Mutating a minibinder against a Sinorhizobium diguanylate cyclase

A tyrosine projects from a helix of this Sinorhizobium diguanylate cyclase, and an 87-residue helical minibinder closes around it. All structures and binding effects here come from computation, not measurement.

Target sequence: MARASSLIARLEKSDEPAYAMMIDIDHFKVINDTHGHAVGDHVLQVVARTIRANLRIDDLFGRLGGEEFAIVLARQSPEDARDVAEHFLRAIRSTAIDLAHGGRLSVTASIGIATSAQPEMGLTHLLSQADVALYGAKAAGRDRVGEPISSAKRGALLEKAANI

Starting binder: MSESEEKEEQILIPTLLAQELQEDVFKVDRTKPPEEIEKELKKVLEKFKKLWRKYGSVEDPDKHVEELLKHYVKMYHIFTKIVNGNQ

The predicted pose of the binder on its target:
Amino acid sequence: MARASSLIARLEKSDEPAYAMMIDIDHFKVINDTHGHAVGDHVLQVVARTIRANLRIDDLFGRLGGEEFAIVLARQSPEDARDVAEHFLRAIRSTAIDLAHGGRLSVTASIGIATSAQPEMGLTHLLSQADVALYGAKAAGRDRVGEPISSAKRGALLEKAANI
Amino acid sequence: MSESEEKEEQILIPTLLAQELQEDVFKVDRTKPPEEIEKELKKVLEKFKKLWRKYGSVEDPDKHVEELLKHYVKMYHIFTKIVNGNQ
């Protein structure tokens, strides 16, 4: 918590862009229901280790609850953040999870990403945008990266929704 | 509008609705008395039930919006704790 608060304060004072990710393990309830909570806990540990292995020292990584993870990256471009998210998805897909009785389990995740176009809007806004993008990724079929809707496209779509 | 543009809009509508709901939940003034906060959240809930009934592609739109609103209320508290640091 103290390190997270210090880094967050530094990023909010900086002109550097920041990127947030919200990650959710696809169908985690089904994993628990099918294989039991001990396997579910093992899946959580493997996924967390896979994510951490692909982070830099000054990236923030935390579990928010259940099967949800949050990441804050200090990166230089949106393409870097999306590439990192796509890499996480590939790494999670390719990580075999050994079962006690000799089988192997594969899992997927959904990731929402967001960037701060306006650093002064704060990290709460950034994380919430990533969380909304995660909702979109899940609604679109899971096992993918989602992004927030652009301001221009948002305005056009809102007008259509409101005029009915 | 082309078929490609219609598909793109259909894919984006769930994200749009979620984005607008999240913003309205986060705008609620938490310095008000609990009764006023609950009243404002009820207004938000009814607004988005109507939108999800019309534009959402989910089996039970009312339950979906209730659960999603609860989620964004929870996220508001989690994210503000992370950012402000617990003293």

That tyrosine, Y135, meets binder A18, W52, H64 and L68. Binder helix 1 runs along target V132 and L157, helix 2 reaches I164, and helix 3 lies against D131 and T124. Mutations are always in the binder, and each variant is built on and compared with the current lead, initially the starting design.

The Q22L/H71K variant is a drop, predicted to bind far worse. Q22 in helix 1 hydrogen-bonds to target S128, and H71 in helix 3 to target D131; the variant has no reliable bound arrangement. Leucine cannot hydrogen-bond through its side chain, and lysine lacks histidine's compact ring. Either could be responsible.

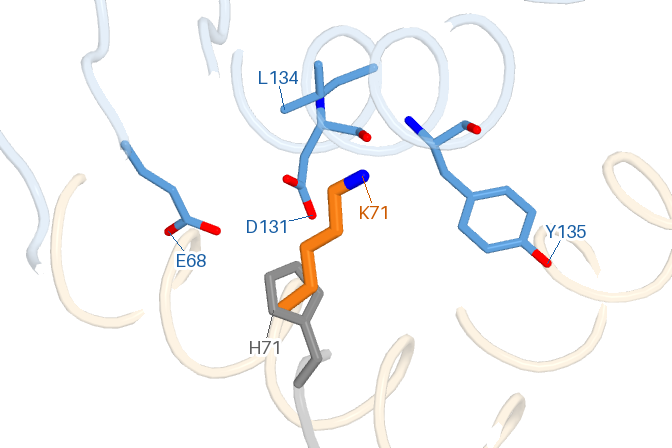
H71K overlaid on the earlier pose near target D131 and Y135, with the old side chain gray, the new one orange and target residues blue. The close-ups each come from a single predicted structure, whose polar contacts are dashed; some don't hold up in repeat predictions, and the text doesn't count them.

The predicted binding outcome for K74R/V83A is a gain, and this variant becomes the current lead. In helix 3, K74 has no lasting target contact, whereas R74 forms a salt bridge with target E68 and a hydrogen bond to the L64 backbone. V83 rests against target L123 and T124, which alanine only grazes. Binder I11 and I78 pick up target A140 and L64, and F79 gains a backbone hydrogen bond to T124. Arginine's reach and a closer seating of the helix may both contribute.

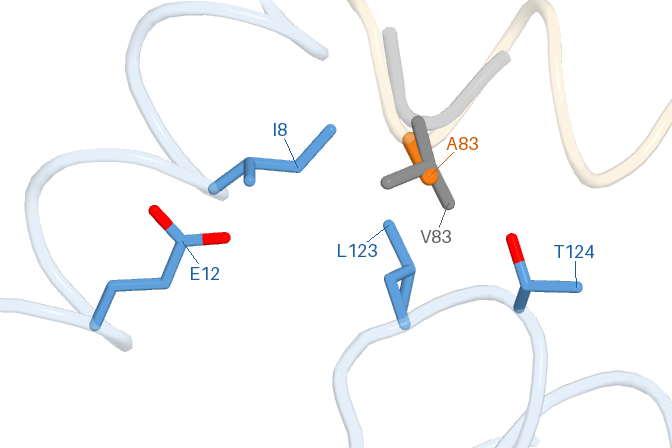
V83A beside target I8, E12, L123 and T124.

L12I/H71N strongly disfavors binding in the prediction. L12 in helix 1 lies against target K153 and L157, but the variant finds no dependable placement. Isoleucine branches closer to the backbone, and asparagine may fall short of H71's partner, target D131. The two effects cannot be separated.

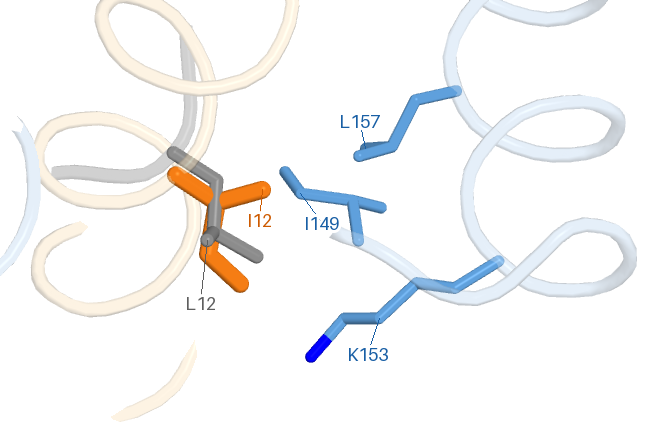
L12I near target I149, K153 and L157.

Relative to the current lead, T15V/E20Y greatly weakens the modelled association. In helix 1, V15 keeps threonine's contact with target I149 but trades G136 for A140. Y20 still touches target L158 but loses glutamate's salt bridge to R154, and binder F26 leaves target T124 and S128. The missing charge is a plausible cause, though T15V may share the blame.

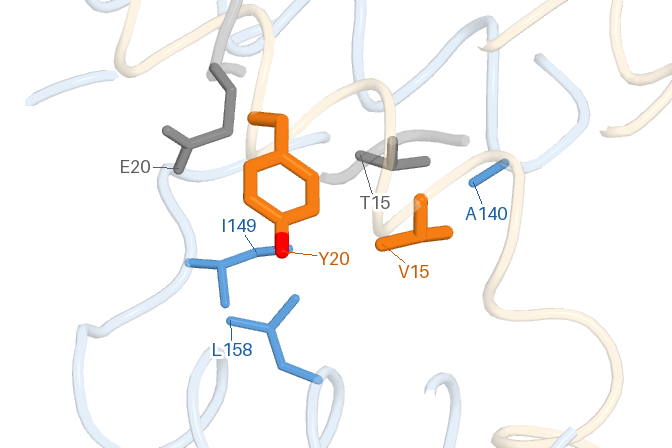
T15V/E20Y near target A140, I149 and L158, with the old binder overlaid on the new pose.

The K54E variant shows no predicted gain or loss. K54 in helix 2 only brushes target N163 and I164, and glutamate makes no lasting contact, so charge here seems unimportant. Binder R74 also loses its hydrogen bond to the target backbone without evident cost. The current lead keeps K54.

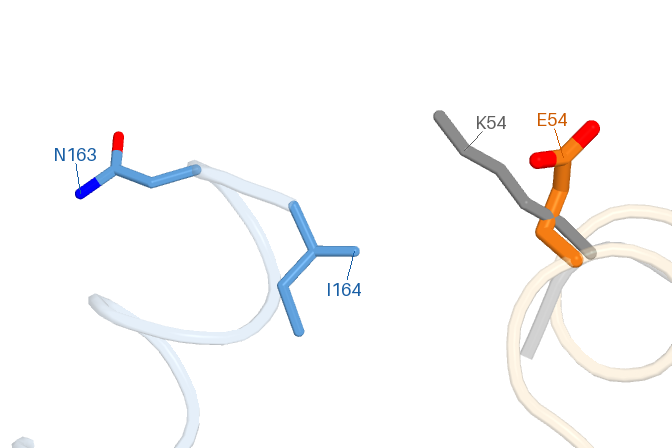
K54E beside target N163 and I164.

The computed binding outcome for M75K is a loss. M75 in helix 3 lightly touches target M22, L64, E68 and D131. Lysine forms salt bridges with both acids, but binder R74 loses its links to E68 and L64. The neighboring positive charges probably compete, and stripping water from lysine may cost more than its new bridges repay.

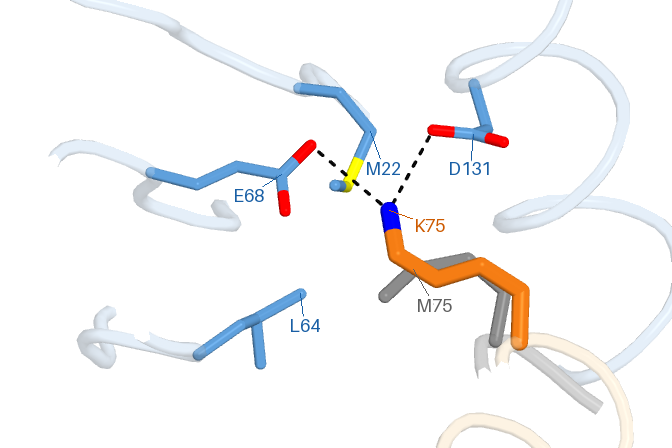
M75K among target M22, L64, E68 and D131.

E20L/I78E is predicted to disfavor binding sharply. L20 touches target R154 and L158 but cannot form the salt bridge. In helix 3, E78 gives up isoleucine's hydrophobic contact with target L64. The binder shifts, and its E8 and E9 lose contacts with target K153, L157 and K160. Both mutations look chemically mismatched, and their shares are unknown.

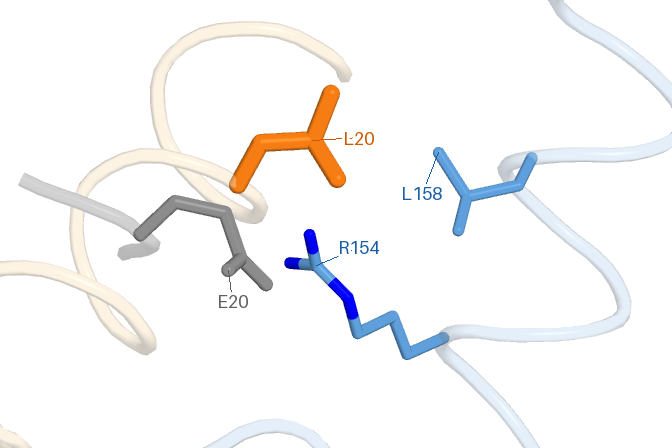
E20L near target R154 and L158, with the old binder overlaid on the new pose.

P14Q strengthens the modelled association and joins K74R/V83A in the current lead. Proline skims target Y135, and glutamine skims Y135 and A139, while the salt bridge from binder E8 to target K153 disappears. These contacts do not explain the gain. Replacing proline restores a backbone NH within helix 1, which may steady it.

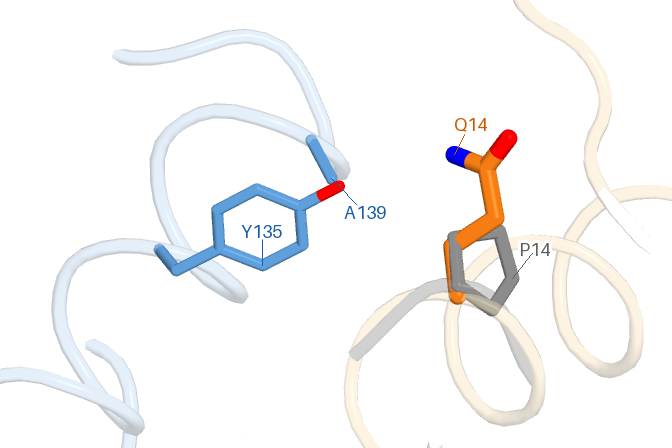
P14Q beside target Y135 and A139.

The F79M variant is expected to bind about as well as the current lead. F79 in helix 3 spans target M22, T124, L127, S128 and D131. Methionine keeps T124, L127 and S128, but loses the rest and the backbone hydrogen bond to T124. A flexible hydrophobic side chain apparently covers enough of this patch. F79 stays.

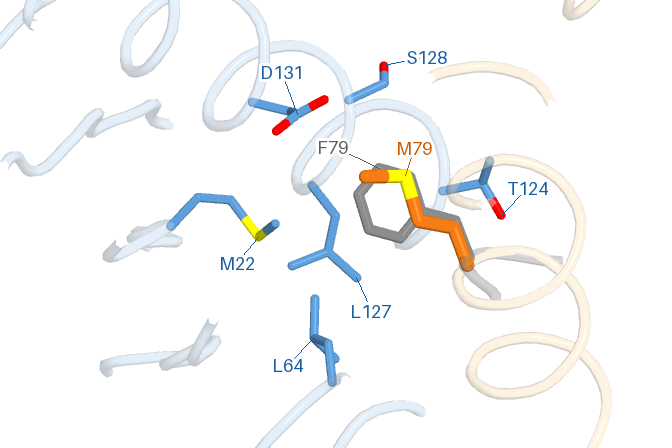
F79M among target M22, T124, L127, S128 and D131.

For Y55H, the predicted outcome is a wash. Y55 in helix 2 lies against target A161 and I164 and hydrogen-bonds to the A161 backbone. Histidine keeps the packing without the bond, while binder Q22 gains a hydrogen bond to target S128. The tyrosine's bond seems dispensable, or is compensated. Y55 is retained.

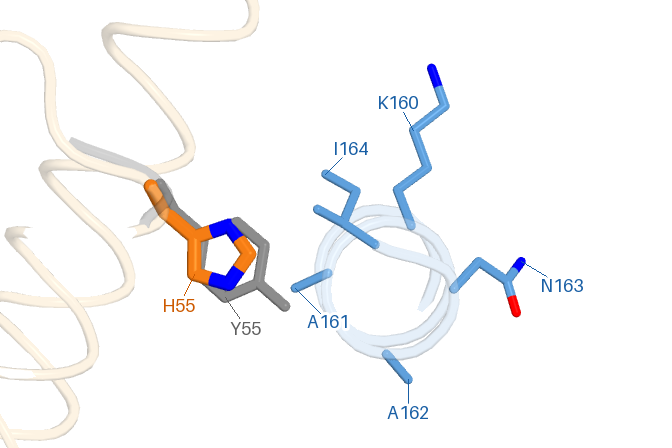
Y55H near target A161 and I164.

E20Q strongly disfavors binding in the model. The lead's E20 pairs with target R154, and the glutamine variant has no trustworthy docked position. Glutamine preserves the size while removing the charge, so the salt bridge appears essential. This fits the losses in the variants carrying tyrosine or leucine here.

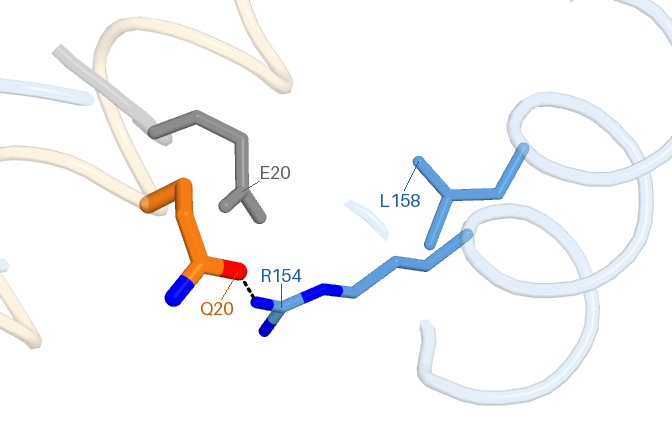
E20Q near target R154 and L158.

K27A leaves the predicted association about the same. Neither lysine nor alanine at this helix 1 position holds a contact with the target, so there is little to lose. The current lead is unchanged.

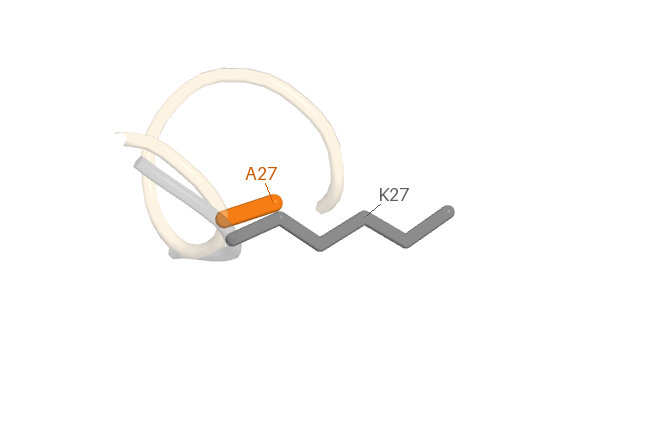
K27A, with no target residue close enough to be drawn.

The Y55F/H71M variant is a drop, with far weaker predicted binding. Phenylalanine lacks the hydroxyl that bonds to target A161, methionine cannot replace histidine's hydrogen bond to D131, and no credible complex emerges. Since Y55H loses its bond harmlessly, H71M is the likelier cause, although position 71 is never changed alone.

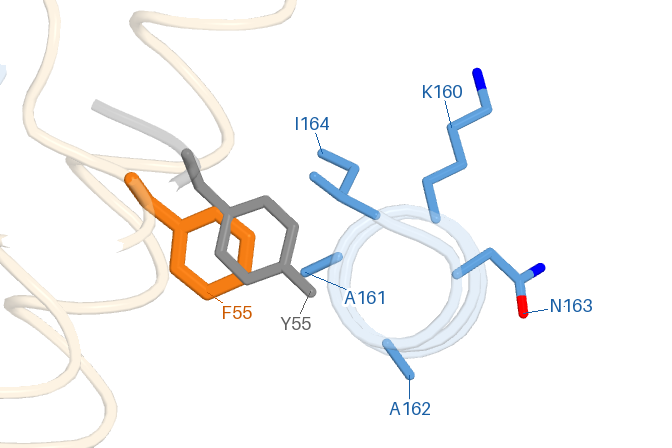
Y55F near target A161 and I164.

The computed outcome for A83V is a large loss. A83 sits lightly against target E12 and T124, and restoring valine leaves the binder without a well-defined placement. The starting design accommodates valine, so the effect depends on context: with R74 and Q14 present, helix 3 may have less room for a branched side chain.

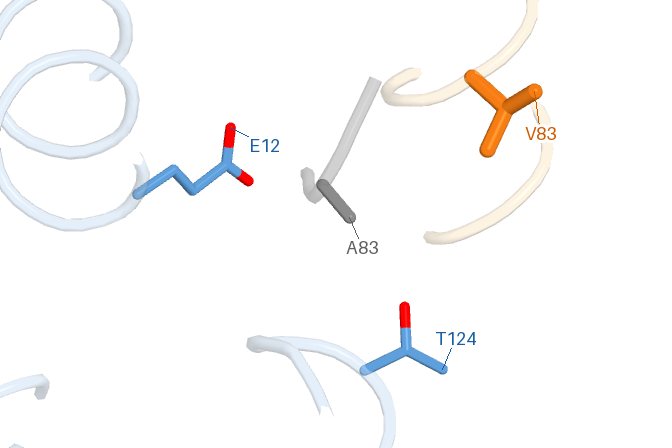
A83V overlaid on the earlier pose beside target E12 and T124.

T80S has a neutral influence on predicted binding. Threonine and serine at this helix 3 position both just graze target T124, so the methyl group seems to add little. T80 remains.

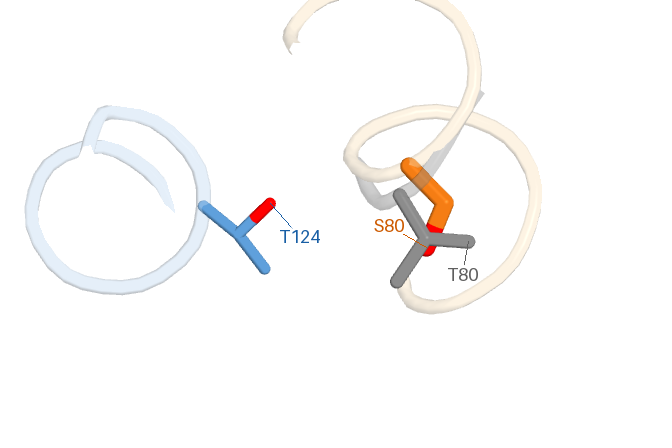
T80S beside target T124.

Relative to the current lead, E9Q/I11L markedly weakens the modelled association. In helix 1, Q9 reduces the salt bridge with target K160 to a glancing contact, while L11 meets target A139 and A140 as isoleucine does. The lost charge pair is the more visible explanation, but leucine's different shape could also matter.

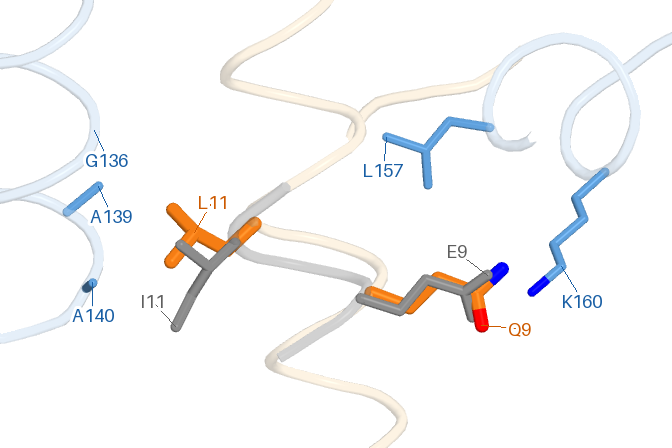
E9Q/I11L near target A139, A140 and K160.

The best design overall carries P14Q/K74R/V83A. It is predicted to bind far better than the start, with a confidently modelled interface.

Final binder: MSESEEKEEQILIQTLLAQELQEDVFKVDRTKPPEEIEKELKKVLEKFKKLWRKYGSVEDPDKHVEELLKHYVRMYHIFTKIANGNQ

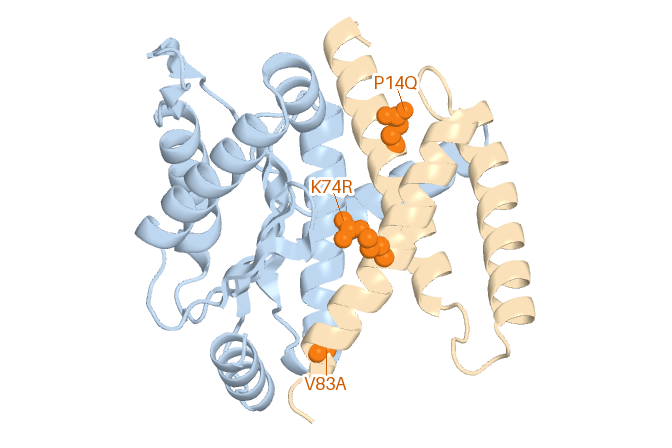
The final complex, with the target pale blue, the binder pale orange and the side chains of P14Q/K74R/V83A as orange spheres.

For this target, the predictions favor a hydrophobic face flanked by matched charges. The clearest need is a negative charge at binder position 20, facing target R154. Binder E9 opposite K160, R74 opposite E68 and H71 opposite D131 also look worth keeping, though the evidence comes from paired mutations.

In the model, binder I11, L12, L16 and I78 supply hydrophobic packing, while A18, H64 and L68 surround target Y135. Position 79 accepts phenylalanine or methionine, and position 55 tyrosine or histidine. The predictions prefer glutamine to proline at 14 and, in the final background, alanine to valine at 83. Positions 27, 54 and 80 tolerate the changes tried. They argue against neutralizing E20, placing lysine at 75 beside R74, or replacing H71.